Researcher: The target is a bacterial DUF3368 domain-containing protein: MIVSIADTGPLLHLHEAGVLHLLPLFAKVHVPSVVFQELQKHAPDIFNPDAIPWLTVFALTEKQERRARSWIEAGVIDRGEAGALALAEEQRKTQEIWFLTDDAAARLLAESLGIEVHGSLGVVLFAASQGLIGREEAERALRKLKESSLWLSTKVFASAWSALDEFFPKTG

The starting design is a 68-residue minibinder: SARERAYRRLRKAFRTLVRLRGEGPSPANKREGRRTRAVLRELAGDPDDDVRQLSALFFPYVTRFLAQ

Predicted structure:
């Protein structure tokens, strides 16, 4: 099981694409309190303790809050991203983790810290690569992500689509 | 204030690196990367500890970008 520390974006985008259920198939999902509060505001029927028992909410320590605040005050990432990244920076010390974000700035900061980063698209592609979903389900998920609030360039979408040919090769 | 000016420079440098990461290394983008590296090097001497730490954090990334 991979520990995935999530920002708000990927969880909302995966929900919009109808594939939020893919995460607990291969990951334990951790979020800081600020991200959980944002999720509850956007989708309260989905993000509540009874509906998502596989999602663990963490209160940041004072040290983690100070760490996140320094990034927020510098204007490099927002509150949710900063909280999730501070949590990831600490939890990677004791376990293998992924930082989940769909934000380019948060991705660059996390990568600069040496943290492995994935987004909503990466979750779908990983699930497909592991045989957790078939080609038709993966294609539907990619189309729904393209139609979601997630911004995907034409090049990124085409690359993701082409990766399915590698996961589901045709026999000749 | 001096701290506010340093943060504006740091933020601009960071947002430039975010864009360069998305576009990839080209001769034009490498020139912009070198200018950004110079800004980060200057900010590494800033009196503010958070400015120094963030500038030092981004510096290895720009170095790797330029090596591509």
């Amino acid at each position: 099981m991979i520990v995935s520390i999530a920002d708000t974006g990927p969880l909302l985008h995966l929900h919009e694409a109808g594939v939020l259920h893919l995460l607990p198939l291969f990951a334990k999902v951790h979020v800081p309190s600020v991200v959980f509060q944002e999720l509850q505001k956007h989708a309260p029927d989905i993000f509540n303790p009874d509906a998502i028992p596989w999602l663990t909410v963490f209160a940041l320590t004072e040290k983690q809050e100070r760490r996140a605040r320094s990034w927020i005050e510098a204007g490099v990432i927002d509150r949710g991203e900063a909280g999730a990244l501070a949590l990831a920076e600490e939890q990677r010390k004791t376990q293998e983790i992924w930082f989940l974000t769909d934000d380019a700035a948060a991705r660059l900061l996390a990568e600069s810290l040496g943290i492995e980063v994935h987004g909503s698209l990466g979750v779908v592609l990983f699930a497909a690569s592991q045989g957790l979903i078939g080609r038709e389900e993966a294609e539907r998920a990619l189309r729904k992500l393209k139609e979601s609030s997630l911004w995907l360039s034409t090049k990124v979408f085409a690359s993701a689509w082409s990766a399915l040919d590698e996961f589901f090769p045709k026999t000749g | 204030s001096a701290r506010e000016r340093a943060y504006r420079r740091l933020r601009k440098a960071f947002r430039t690196l975010v864009r360069l990461r998305g576009e990839g290394p080209s001769p034009a983008n490498k020139r912009e990367g070198r200018r950004t590296r110079a800004v980060l090097r200057e900010l590494a001497g800033d009196p503010d500890d958070d400015v120094r730490q963030l500038s030092a954090l981004f510096f290895p990334y720009v170095t790797r970008f330029l090596a591509q």

Where do they meet?

Modeller: The site spans two mostly helical stretches of the target, R67 to V76 and A104 to L113. Binder helix 1 lays F14 and V18 on a nonpolar patch around target A105 and L108, with arginines reaching the acidic residues on either side. Helix 3 adds L57, F58 and Y61. All structures and changes in binding here are computed, not measured.

Researcher: Is R41→A worth making?

Modeller: Probably, yes; a gain in binding is predicted. Neither side chain at this helix 2 position keeps contact with the target, so the contacts don't explain it, though alanine may favor the helix. A41 enters the parent sequence, on which the next variant is built.

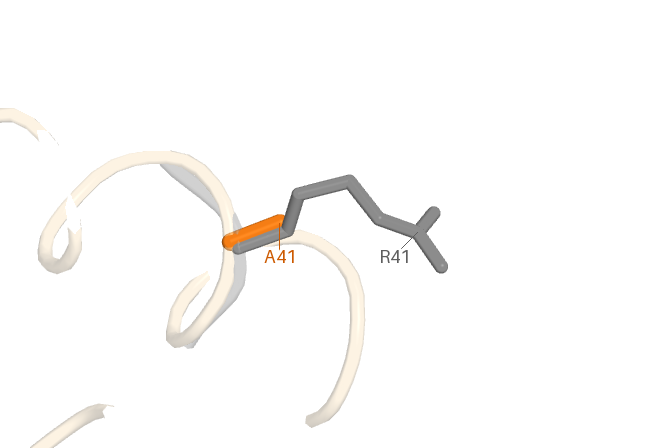
Binder R41→A, with no target residue near enough to draw; close-ups show old side chains in gray, new ones in orange and target residues in blue. Here and below, any dashes link polar atoms that lie close in one sampled model; a bond that most other predictions lack is treated as absent in the text.

Researcher: Is V18→L + L57→M a downgrade from the parent sequence?

Modeller: Yes, a large predicted downgrade. Binder L18 meets the same target residues as valine, A104, A105 and L108, while M57 keeps target L113 but trades S112 for W71 and L109. Either could fit poorly, and this variant cannot separate them.

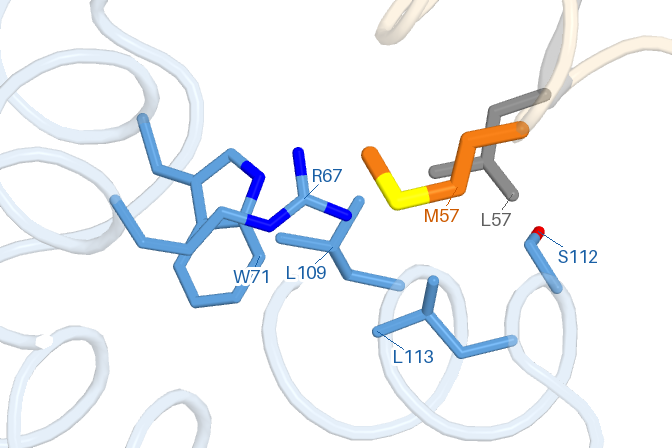
Binder L57→M with target R67, W71, L109, S112 and L113.

Researcher: After R21→M, how well does it bind?

Modeller: Much less well, by prediction. On helix 1, R21 lies against target R107 and L108 and forms a salt bridge with E111. Methionine keeps only L108. The bridge appears to outweigh any repulsion from target R107.

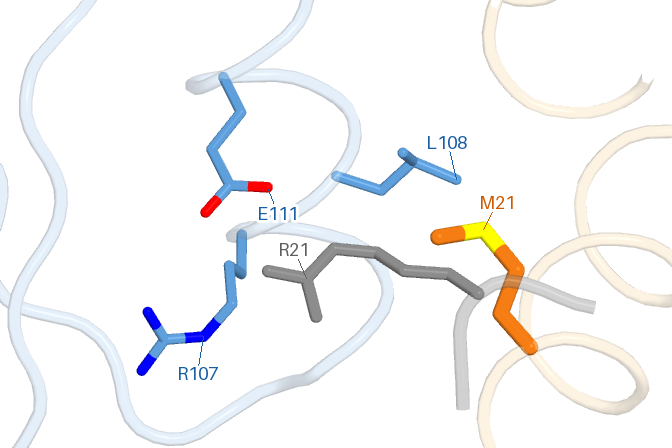
Binder R21→M with target R107, L108 and E111.

Researcher: Does R15→V reduce binding?

Modeller: Yes, predicted binding falls sharply. Binder R15 only grazes target G75, and valine makes no lasting contact, which hardly explains such a loss. Valine's low helix propensity might unsettle helix 1.

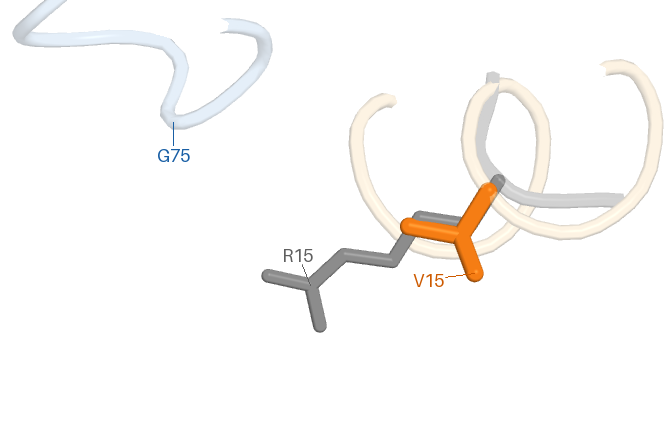
Binder R15→V with target G75.

Researcher: Up, down or flat after R21→S?

Modeller: Down, in the prediction. Serine just brushes target L108 and reaches neither R107 nor E111. Like methionine, it gives up the salt bridge, the likely shared cost. R21 stays.

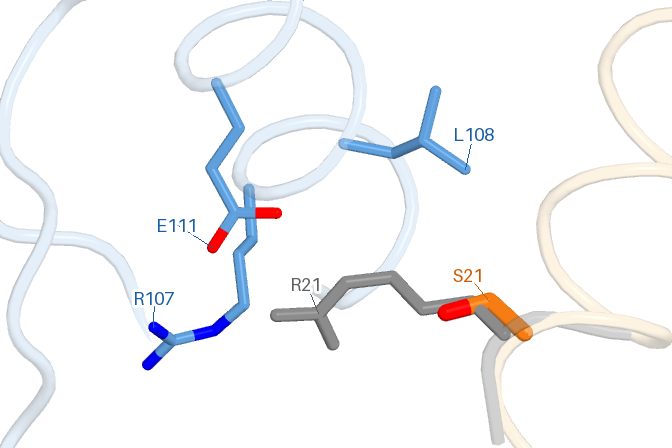
Binder R21→S with target R107, L108 and E111.

Researcher: Does the Y7→R variant bind less or more tightly?

Modeller: Much more tightly, as modelled. The helix 1 tyrosine rests against target E73 and A74, whereas arginine donates a hydrogen bond to the E73 backbone. Binder R3 loses its salt bridge to that residue, and binder F58 gains target S112. A positive donor plausibly suits this acidic end of a target helix. R7 joins the parent sequence.

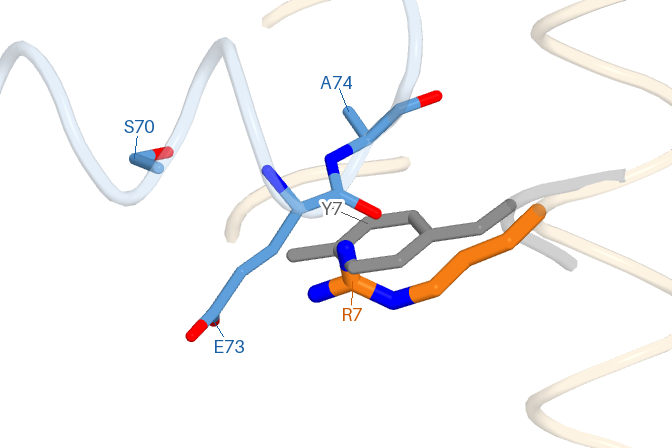
Binder Y7→R with target S70, E73 and A74.

Researcher: Would S55→G be worthwhile?

Modeller: Not for binding; no change is expected. Neither residue at this helix 3 position holds a target contact. Binder R21 and F58 pick up contact with target L108 to no evident benefit, and the parent sequence stands.

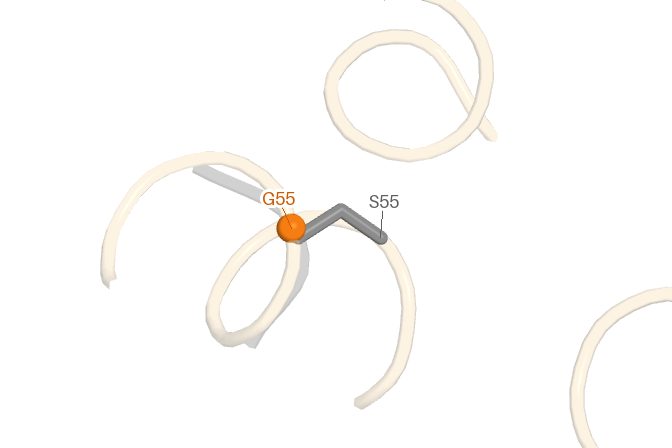
Binder S55→G, with no target residue near enough to draw.

Researcher: Should F59→Y count as a downgrade?

Modeller: No, it is predicted to be a lateral move. Neither ring engages the target from this spot on helix 3, so the added hydroxyl has no steady partner there. The parent sequence keeps F59.

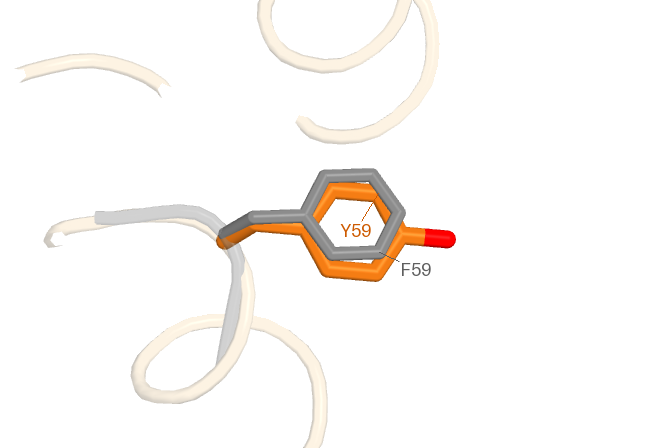
Binder F59→Y, with no target residue near enough to draw.

Researcher: How does the binder fare after F14→I?

Modeller: It is expected to bind far less well. From helix 1, the ring spans target V76, A105, L108 and L109, while isoleucine reaches only V76. Being hydrophobic is apparently not enough without the size to bridge both stretches of the site.

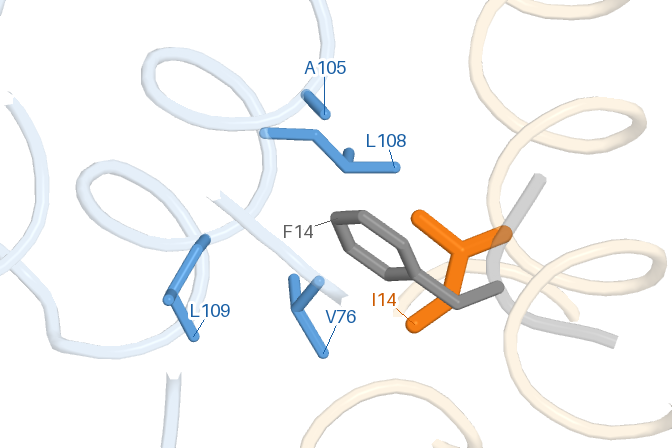
Binder F14→I with target V76, A105, L108 and L109.

Researcher: Does V18→M weaken binding?

Modeller: Yes, a large loss is predicted. Valine sits against target A104, A105 and L108. With methionine the binder cannot be placed reliably, so its contacts are unknown. A longer chain may not fit where the helices come so close.

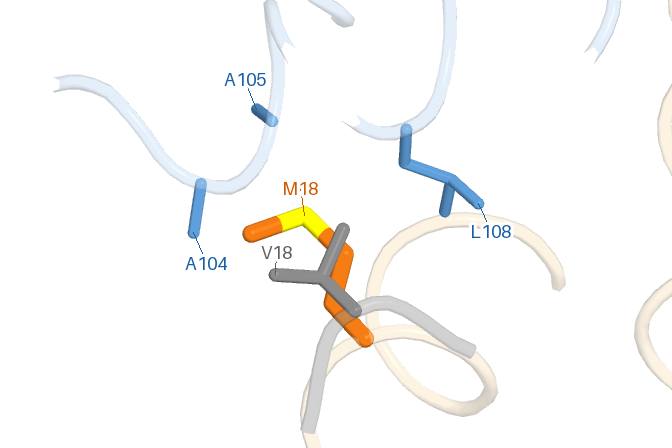
Binder V18→M with target A104, A105 and L108.

Researcher: Binding after R7→Q: up, down or flat?

Modeller: Predicted down. Glutamine only skims target E73 and A74, and the backbone hydrogen bond is gone. Tyrosine lacks it too, which suggests that arginine's reach and charge matter.

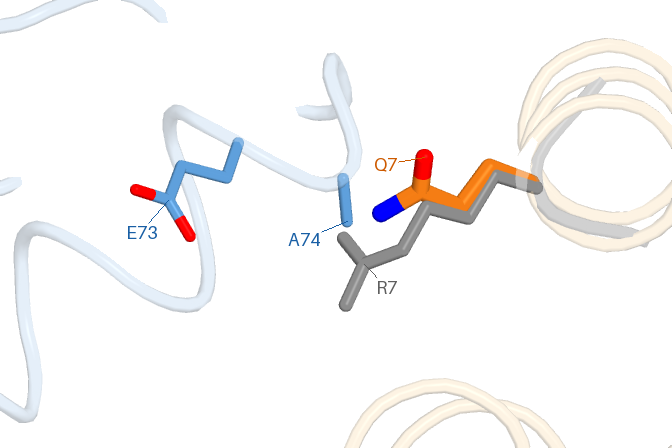
Binder R7→Q with target E73 and A74.

Researcher: Does S55→G + P60→R hold the target less or more tightly?

Modeller: More tightly, by prediction. Neither helix 3 position has a steady target contact before or after. Elsewhere, binder R21 and F58 gain target L108, binder Y61 gains target S112, and binder F14 loses target L109. Since S55→G alone is neutral, replacing proline probably helps, alone or with the glycine, perhaps by letting the helix settle. Both mutations enter the parent sequence.

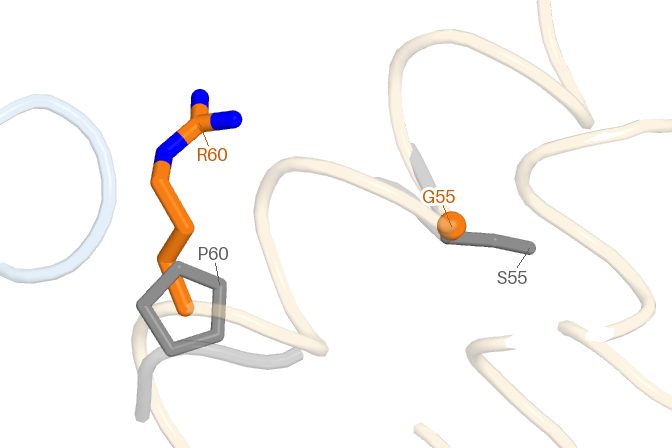
Binder S55→G + P60→R, with no target residue near enough to draw.

Researcher: Is L57→V worth it?

Modeller: Probably not; binding is predicted to fall. Valine still touches target S112 and L113, so the partners alone don't explain the drop. Shorter and branched next to the backbone, it may pack less snugly or suit helix 3 less well.

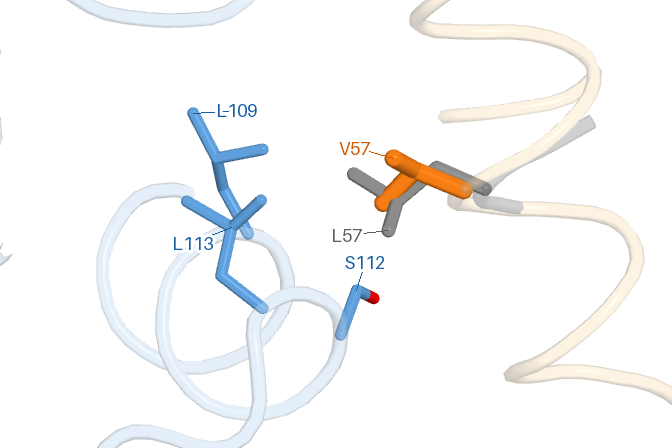
Binder L57→V with target L109, S112 and L113.

Researcher: Is R7→Y + Y61→N a step down?

Modeller: Yes, a big one in predicted binding. Binder position 7 exchanges its hydrogen bond for the original packing against target E73 and A74. Binder N61 keeps target L108 and hydrogen-bonds to S112, where the ring had packed. Undoing R7 probably contributes, but the asparagine's share is unknown.

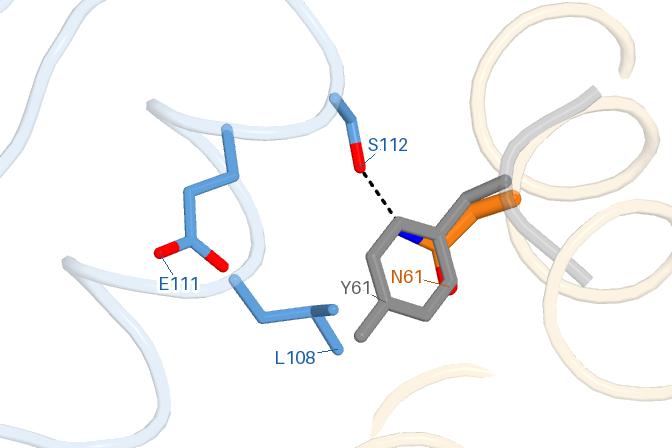
Binder Y61→N with target L108, E111 and S112.

Researcher: How well does V18→L + D50→M bind?

Modeller: Far less well, as computed. Binder L18 again keeps valine's partners. On helix 3, D50 hydrogen-bonds to target S70, while methionine merely lies against S70 and A74. Binder R7 also loses its hydrogen bond. Crowding at position 18 would fit the earlier variants, but either mutation could be responsible.

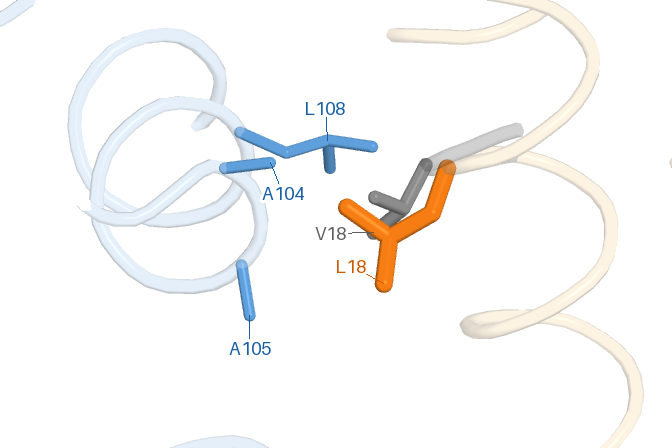
Binder V18→L with target A104, A105 and L108.

Researcher: Does L57→I reduce binding?

Modeller: Yes, a reduction is predicted, although target S112 and L113 remain in contact. Isoleucine matches leucine in size but branches like valine, so shape seems to matter more than bulk. L57 stays.

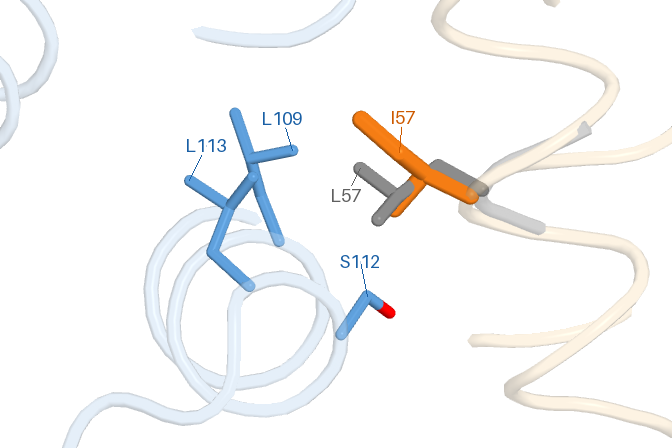
Binder L57→I with target L109, S112 and L113.

Researcher: Up, down or flat with D50→E + Y61→E?

Modeller: Down, as modelled. Binder E50 touches target S70 without aspartate's hydrogen bond. Binder E61 keeps target L108 and S112, but puts a charge beside that leucine and near acidic E111. Both are plausible costs, and neither is isolated.

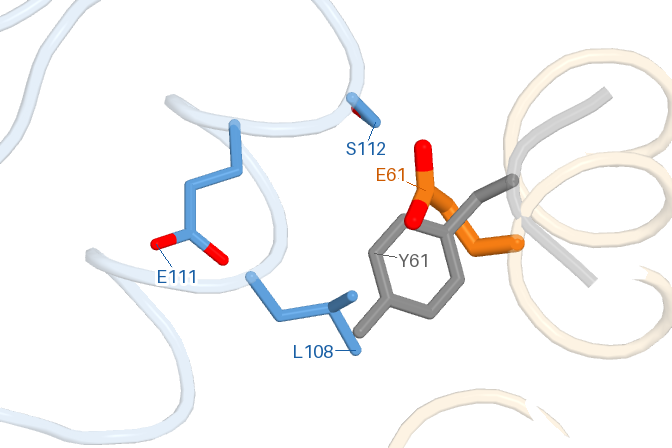
Binder Y61→E with target L108, E111 and S112.

Researcher: Is binding weaker or stronger with L54→V?

Modeller: Much weaker, by prediction. From helix 3, leucine presses against target W71, which valine scarcely reaches. Binder F58 also loses target S112, and binder D50 comes near the like charge of target E73. Leucine's length seems necessary to seat the helix on the tryptophan.

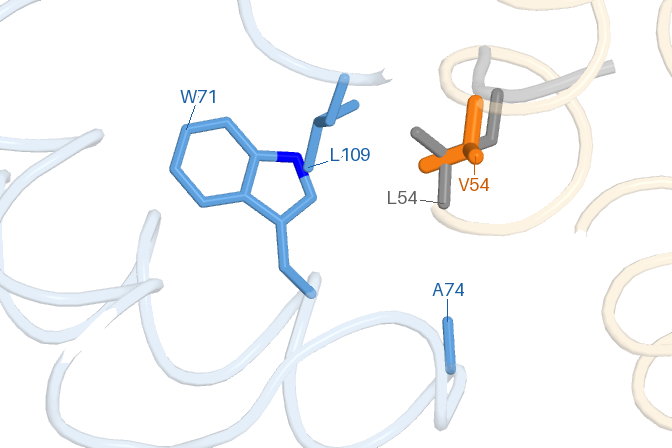
Binder L54→V with target W71, A74 and L109.

Researcher: Which design is best overall?

Modeller: The one carrying Y7→R + R41→A + S55→G + P60→R. It is predicted to bind far better than the starting design, with a confidently modelled interface. Its sequence is: SARERARRRLRKAFRTLVRLRGEGPSPANKREGRRTRAVLAELAGDPDDDVRQLGALFFRYVTRFLAQ

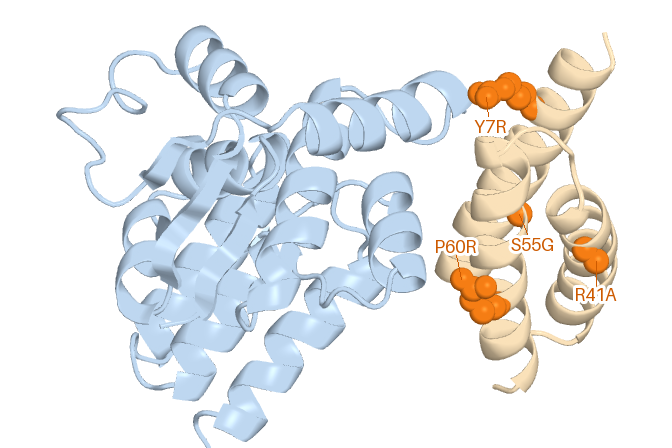
The final complex, with the target in pale blue, the binder in pale orange and side chains that differ from the start as orange spheres.

Researcher: What does this target want from a binder?

Modeller: The predictions favor a closely fitted nonpolar center with polar contacts at its edges. On binder helix 1, that means a large aromatic at 14 spanning target V76, A105 and L108, and a compact valine at 18 facing target A104 and A105. Arginines flank them, with binder R7 bonding to the backbone of target E73 and binder R21 pairing with target E111.

On helix 3, they favor leucine at 54 against target W71, and at 57 against target S112 and L113. The best design also keeps aromatics at 58 and 61 over target L108, and aspartate at 50 bonded to target S70, though none is varied alone. Away from the interface, alanine at binder position 41 and replacing proline at 60 appear helpful.

They argue against lengthening binder residue 18, shrinking 14, removing the arginines at 7 and 21, or placing beta-branched side chains such as valine at 15, 54 or 57.